# Editing a minibinder against a sponge glyoxylate reductase

The starting design is an 85-residue minibinder modelled against glyoxylate reductase/hydroxypyruvate reductase from Demospongiae. Every structure and every change in binding described here comes from computation, not from measurement.

Target sequence: MVQPGEEAGLKEKIVAIFVWIAPAVTRELITSLPNLRVVGNCAVGYDHVDLAACAERGVRVGYTPNVLNKTTADMAWALLLASGRKVVEGDSISKNPSTSTFDSNWMGQQVSGTTLGIVGMGRIGYEIAKRAVGFEMKVLYHNRHRKSAEEEERVGATYVPTLAGLLGESDYVVLAAPATGDTHHMMSREQFAAMKPTGVFVNISRGTLVDQDALAEALRGGVISAAGLDVTDPEPLPRDHTLLSLPNLTLTPHTGSATLPTRQAMVQMTVDNIKAVLQGQPMVNEVALPSL

Starting binder: SRERRERRLRELREEFERALERTTDPRIIEALEMRFLIMAKLLDVVELDEDIGVSYLAASLAPDGDDPGELEEYLERNPPFVVRR

Computed backbone of the complex, before any changes:
Amino acid sequence: MVQPGEEAGLKEKIVAIFVWIAPAVTRELITSLPNLRVVGNCAVGYDHVDLAACAERGVRVGYTPNVLNKTTADMAWALLLASGRKVVEGDSISKNPSTSTFDSNWMGQQVSGTTLGIVGMGRIGYEIAKRAVGFEMKVLYHNRHRKSAEEEERVGATYVPTLAGLLGESDYVVLAAPATGDTHHMMSREQFAAMKPTGVFVNISRGTLVDQDALAEALRGGVISAAGLDVTDPEPLPRDHTLLSLPNLTLTPHTGSATLPTRQAMVQMTVDNIKAVLQGQPMVNEVALPSL
Amino acid sequence: SRERRERRLRELREEFERALERTTDPRIIEALEMRFLIMAKLLDVVELDEDIGVSYLAASLAPDGDDPGELEEYLERNPPFVVRR
């Protein structure tokens, strides 16, 4: 690496940033690197990258779509099953030194044969819908724009034109919509109230889509039965955040794409995006930057 | 040169192997393996130009975006991957 005493000018030598999953690429960081040409974002989401600052500086941004769809869909199902069947609580009971008997009346919720509602059926949402076939579930979805009949038929999914309609009809709701200005806090108090009292909520996209105080109220008050989250806002939550005390909340630490083969594919794509820019070639997977 | 790249790769492997000897925790081992993979692939990027660097950001090492002094301190502890003659 660089020897001690040679740190002056290090900023001028940095032409690329490789972002491992989650850390913010802020305006301050971008403007501090005078020769930065590319941000290689090793994730499918890029809301942690200041795209306006990138656009102002002529810094291009690459990301890693497609290679993580199935792996992230698998995590959505892990959280759905763990939340509905109380797997994490069951594990804690079974391992507790104070446990003397098991309660045969301790029940989870039915999964097979129930209704799955997908909010945001894009590439990952499609893989979630596909997996529901094995559970014999009815699949509903809500998007701003309806998918083609062919796409719906391929996974047996039924379009629901309103979010509230989807929430009211679904036993399990999986949030897979992208983070945009239009999706900020799209799941708030009113939306949780529109879910079934037995409903289970799963989020594998971004924490900013959820009003987390409203979620905590809904879980504590029995407005919904349980939730599973791979994402929060911020990450990690403050250690005293009320969500962390809820027995009907399952949390994973933003590991939806975290398998070795998937992460290797994401790394390779990120390196390829960086190399393409530095070699004056088009990136295969480039983020569109906002207008100046 | 190719000889310089091969030396840097050997140095990186030795650093990685020494780090593995200090732990048996599988989560730390997996993180080290992924870090080695990323660094090895970044050697290919830095070999494009002798005087360029690539900054690696990870959550446990990322600066707070609102503290300018924190960025300078972060870069001092985590210097960019730069190939020297």

The binder's first strand, Ile52 to Leu57, pairs with the target through backbone hydrogen bonds along the stretch from Lys13 to Trp20. From the binder's second helix, Met34, Ile38 and Leu42 cover target Phe18 and Trp20, while Lys41 reaches target Gln268. The binder's third helix and tail lie near the target's N-terminus.

Each mutant is made from the template, meaning the best design so far, and is compared with it.

## 1. R84E

Binder Arg84, in the tail, forms a salt bridge with target Glu6, and R84E reverses its charge. The edit is expected to leave the complex about as stable as before.

Glu84 finds no lasting partner. Elsewhere, binder Val82 settles against target Lys13, and binder Asp66 approaches the like charge of target Glu28. The salt bridge appears dispensable, but the edit is not carried forward.

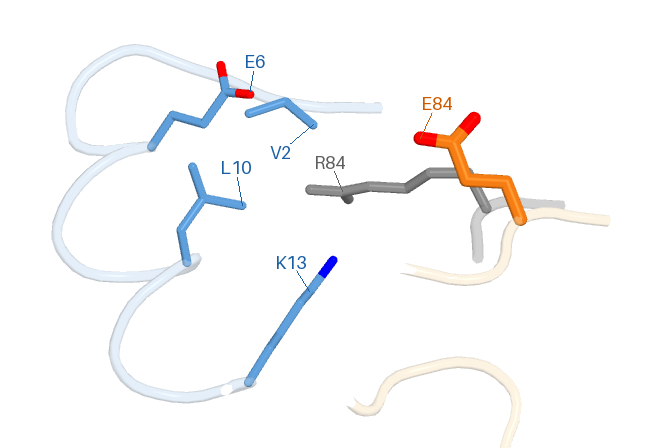
R84E near target Val2, Glu6, Leu10 and Lys13, with the old side chain gray, the new one orange and target residues blue. Dashes in these pictures mark polar contacts in a single prediction; the text counts only contacts that most of the models share.

## 2. K41Q and Y56K

Let's talk about K41Q and Y56K. Binder Lys41 hydrogen-bonds to target Gln268, and binder Tyr56, on the first strand, rests against target Phe18 and Trp20. Together, the edits are predicted to hurt binding.

The mutant cannot be placed reliably on the target. Trading an aromatic ring for a charge beside other aromatic rings is a plausible cost, but either edit could be responsible. Neither is kept.

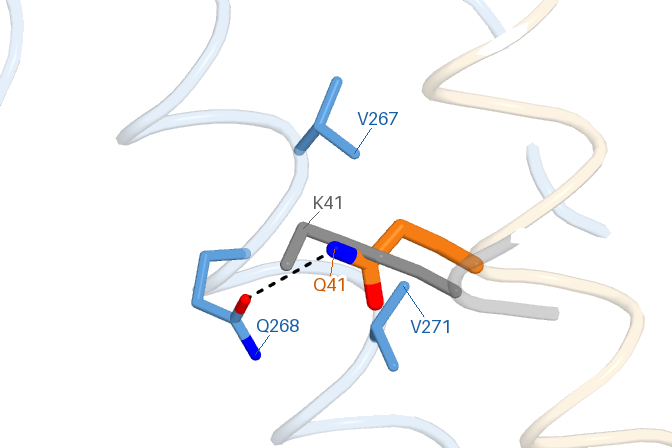
K41Q with target Val267, Gln268 and Val271.

## 3. V54Y

Binder Val54, within the paired strand, touches target Ala16. V54Y puts a much larger ring there, and the change is predicted to hurt binding.

No dependable binding arrangement emerges. Tyrosine may be too bulky for a site that suits the compact, strand-favoring valine, which stays.

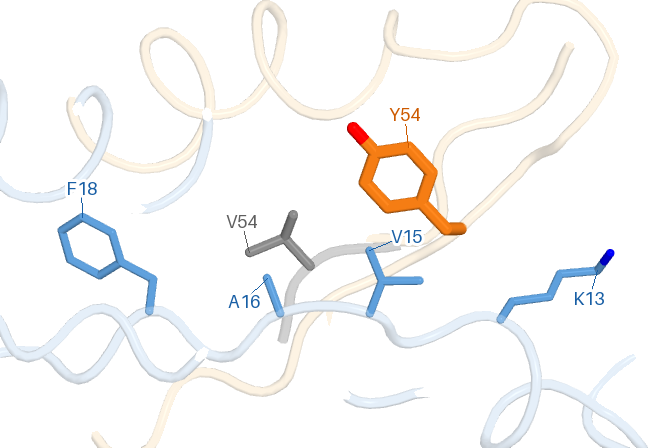
V54Y laid onto the template's pose, with target Lys13, Val15, Ala16 and Phe18.

## 4. D51L and E76R

D51L replaces a binder loop aspartate that grazes target Lys13, while E76R reverses a third-helix charge that only brushes target Glu7. Computed for the pair: weaker binding to the target.

Arginine might look like a good partner for Glu7, but the mutant's placement is too uncertain to show new contacts or to blame either edit. The template stands.

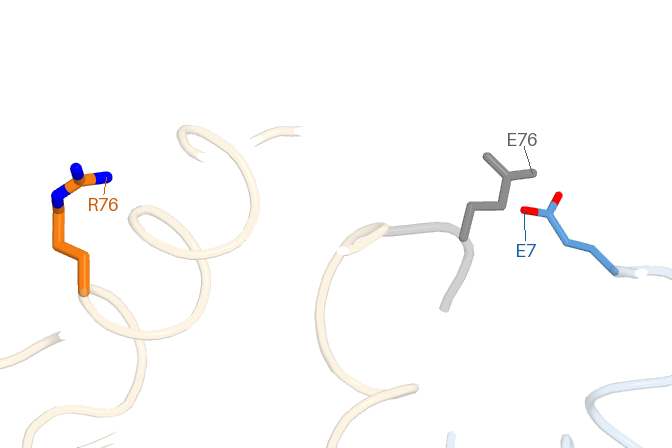
E76R laid onto the template's pose, beside target Glu7.

## 5. L48F

Binder Leu48 sits in a loop against target Lys275 and Gln279. Swapped into the template, the larger, aromatic side chain of L48F hardly alters predicted binding.

Phe48 holds no consistent contact with the target, which suggests that the leucine's contacts contribute little. The edit is not adopted.

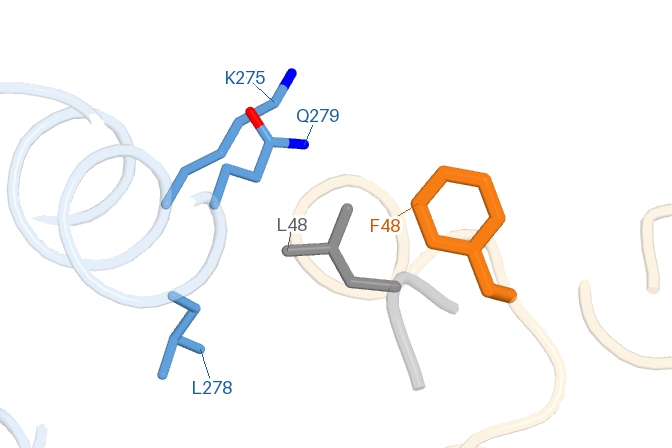
L48F with target Lys275, Leu278 and Gln279.

## 6. I38R

Binder Ile38, on the second helix, nestles among target Phe18, Trp20 and Val267. With I38R on the binder, modelled affinity falls relative to the template.

The mutant has no well-defined position on the target. Burying a charge in this hydrophobic patch would mean stripping away its water, a likely reason for the loss. Isoleucine stays.

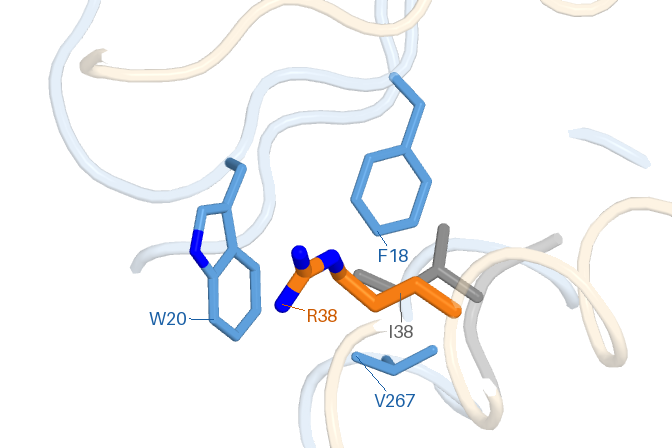
I38R with target Phe18, Trp20 and Val267.

## 7. S55F and L75I

S55F enlarges a binder strand residue that touches target Ile14 and makes backbone hydrogen bonds with target Ala16 and Phe18. L75I reshapes a third-helix residue lying against target Lys11. The pair is expected to strengthen the complex.

Phe55 keeps the backbone bonds and reaches target Ile14, Ile17 and Leu29, whereas Ile75 only skims target Leu10, Lys11 and Ile14. Binder Leu42 gains contact with target Val271, as does binder Asp51 with target Lys13, while binder Leu48 loses its contacts. Better hydrophobic coverage by the ring is a reasonable explanation, though neither edit is tested alone. Both enter the template.

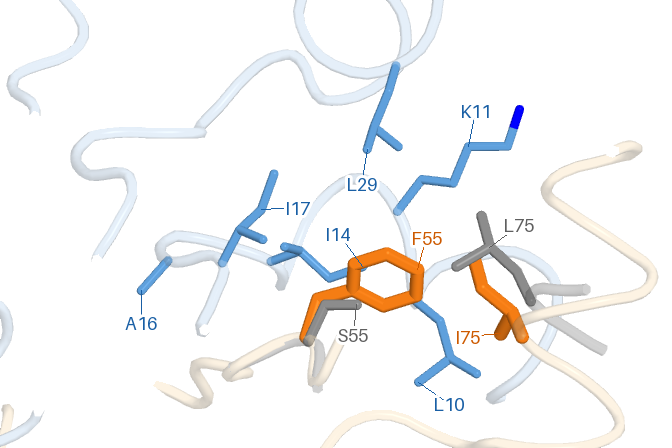
S55F and L75I with target Leu10, Lys11, Ile14, Ala16, Ile17 and Leu29.

## 8. K41S and I52E

Consider K41S with I52E. Binder Lys41 now lies along target Val267 and Val271 as well as bonding to Gln268, and binder Ile52 opens the strand against target Val15. These edits are predicted to hurt binding severely.

No trustworthy pose results. Serine is probably too short to replace the lysine's contacts, and glutamate brings a charge to a nonpolar neighbor, but their effects cannot be separated. Both are dropped.

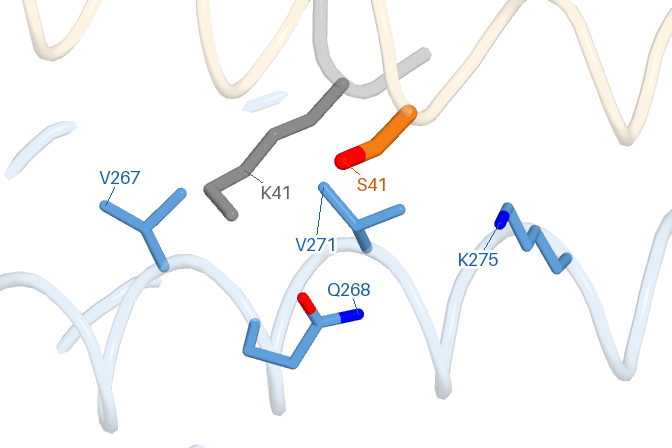
K41S with target Val267, Gln268, Val271 and Lys275.

## 9. G53D

Binder Gly53 pairs its backbone with target Lys13 and Val15. The G53D change, which adds a short acidic side chain to the strand, is roughly neutral for predicted binding.

Asp53 touches target Lys13 and Ile14 and keeps the backbone bond to Val15, but loses that to Lys13. The pose shifts, rearranging the second helix's contacts and breaking a salt bridge between binder Asp51 and target Lys13. Gains and losses may cancel, and glycine stays.

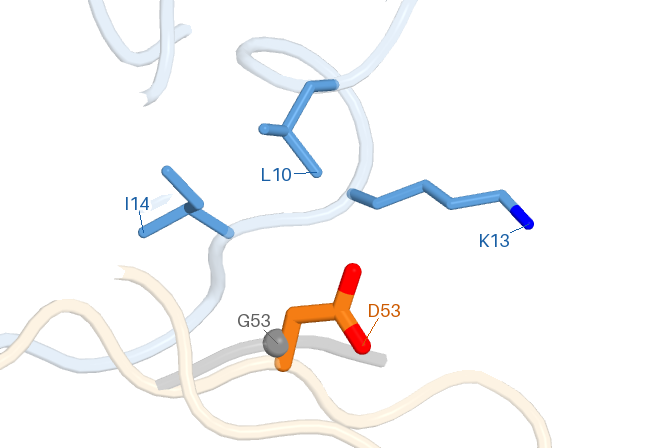
G53D with target Leu10, Lys13 and Ile14.

## 10. V82I

Binder Val82, on the second strand, only just reaches target Leu10 and Lys13. V82I lengthens it by one carbon. Computed for this edit: much tighter binding to the target.

Ile82 now sits snugly against both residues, probably filling a gap while keeping the branched shape that strands favor. Binder Lys41 gains a hydrogen bond involving the backbone with target Lys275, which binder Leu42 also contacts, so the benefit may not be wholly local. It comes even though binder Asp51 leaves target Lys13, binder Phe55 leaves target Leu29, and binder Glu76 nears the like charge of target Glu7. V82I joins the template.

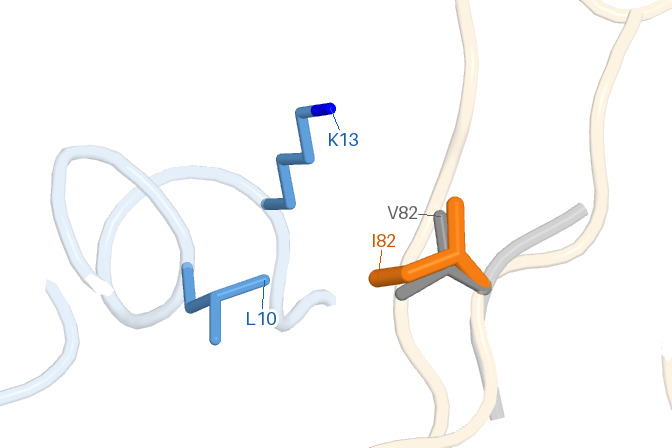
V82I with target Leu10 and Lys13.

## 11. G53V

G53V puts a branched, nonpolar side chain on binder Gly53, whose backbone still bonds to target Lys13 and Val15. Swapped into the template, it sharply impairs modelled binding.

Val53 touches target Lys13 and Ile14 and loses the backbone bond to Lys13. Aspartate does the same without penalty on the earlier template, so that bond alone cannot explain the result. Among other shifts, binder Ile82 loses target Lys13, hinting that valine disturbs the newly gained packing. Glycine is retained.

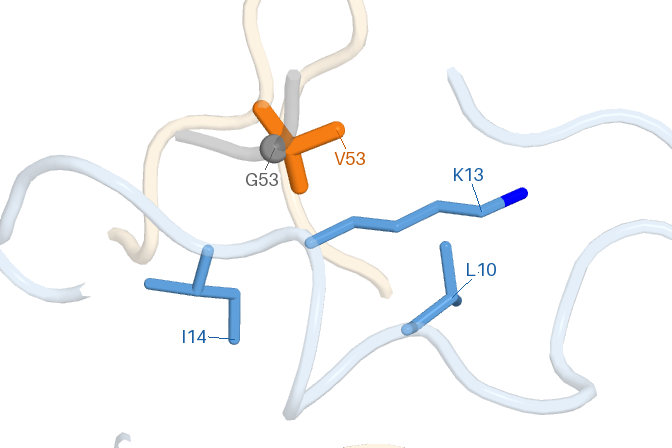
G53V with target Leu10, Lys13 and Ile14.

## 12. D51A

Binder Asp51, in the loop before the first strand, makes only glancing contact with target Lys13. With D51A removing its charge, predicted affinity drops far below the template's.

Ala51 grazes target Val15, and binder Lys41 and Leu42 both lose their hold on target Lys275. The aspartate may help shape the loop or attract nearby lysines, since its direct contact seems too slight to explain the loss. It stays in place.

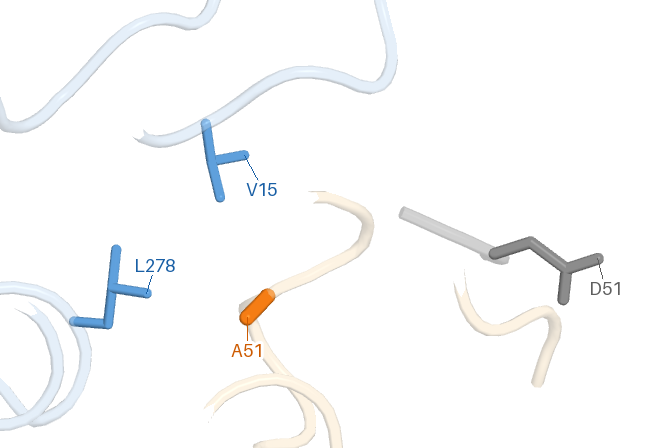
D51A with target Val15 and Leu278, with the old binder laid onto the new pose.

## 13. L37E

Binder Leu37, on the second helix, touches target Gln264 in the starting design but has no persistent contact in the template. L37E makes it acidic and is expected to leave the strength of the complex essentially unchanged.

Glu37 is likewise unengaged, so its charge probably remains in water. The template keeps leucine.

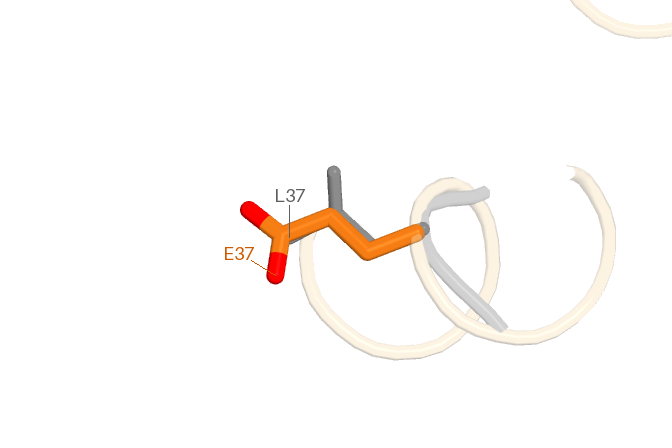
L37E, with no target residue close enough to draw.

## 14. N78H

Let's turn to N78H, which puts an imidazole ring on a binder loop residue that has no regular contact with the target. It is predicted to hurt binding.

His78 finds no partner either. Binder Leu57 gains target Val19, while binder Leu42 loses target Lys275. These distant changes do not clearly explain the outcome, and the edit is set aside.

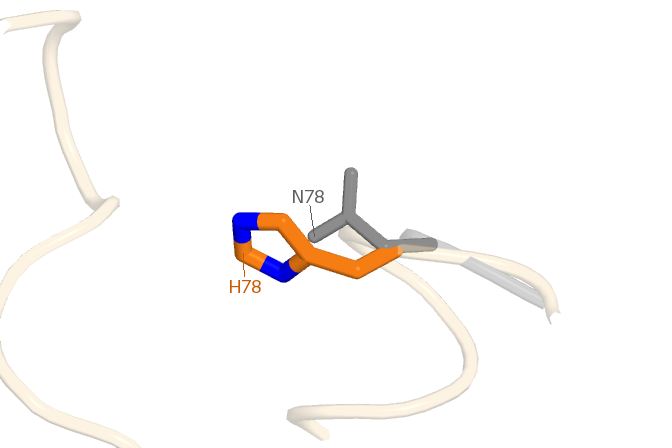
N78H, with no target residue near enough to show.

## 15. N78H and R84E

Here N78H, at the same unengaged loop position, is combined with R84E. Binder Arg84 now lies near the like charge of target Lys13. The combined change greatly hurts predicted binding.

Neither new residue engages the target steadily. On the binder's second helix, Met34 and Leu37 gain target Arg263 and Gln264, respectively, but Lys41 and Leu42 lose target Lys275, and Leu42 also loses target Val271. The loss exceeds that of N78H alone, so R84E appears costly here despite being neutral in the starting design. Neither edit is kept.

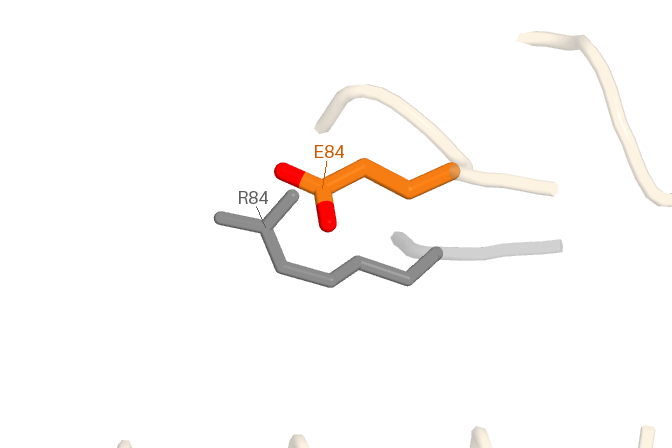
R84E with the old binder laid onto the new pose and no target residue close enough to draw.

## 16. D51A and E76D

D51A again trims the binder loop residue that brushes target Lys13, while E76D shortens the third-helix glutamate near target Glu7. Computed for this combination: weaker binding to the target.

Ala51 rests on target Lys13, and Asp76 no longer sits close to Glu7. Despite some new packing elsewhere, binder Ile38 loses target Trp20 and Val267, and binder Lys41 also loses Val267. The drop is milder than with D51A alone, perhaps because E76D eases repulsion, but the template is unchanged.

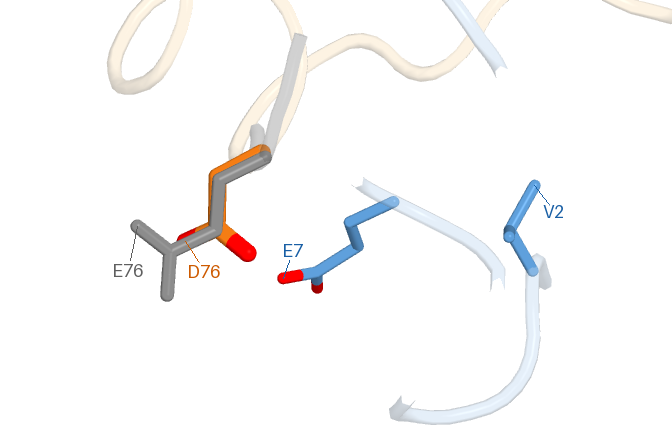
E76D with target Val2 and Glu7.

## The final design and what this target wants

The best design is mutant 10, carrying S55F, L75I and V82I. It is predicted to bind far better than the starting design, and its interface is modelled with confidence.

Final binder: SRERRERRLRELREEFERALERTTDPRIIEALEMRFLIMAKLLDVVELDEDIGVFYLAASLAPDGDDPGELEEYIERNPPFIVRR

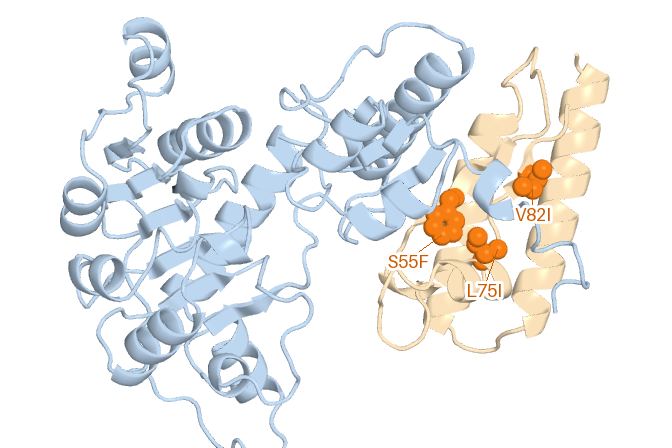
The whole final complex, with the target pale blue, the binder pale orange and side chains that differ from the start as orange spheres.

The predictions favor a binder strand at positions 52 to 57 that pairs with the target's backbone and carries hydrophobic side chains: isoleucine at 52, compact valine at 54, aromatic rings at 55 and 56, and leucine at 57. On the second helix, they favor nonpolar Ile38 against target Phe18, Trp20 and Val267, with long Lys41 and hydrophobic Leu42 reaching target Val271 and Lys275. Near target Leu10, Lys11 and Lys13, the preferred design uses binder Ile75 and Ile82, with the clearest evidence for Ile82, and a salt bridge from binder Glu72 to target Lys11.

In the binder, the predictions argue against arginine at 38, tyrosine at 54 and valine at 53, and less specifically against shortening Lys41 while adding a charge at 52 or 56. They also favor keeping Asp51 and Asn78, loop residues that seem to matter despite little or no contact with the target.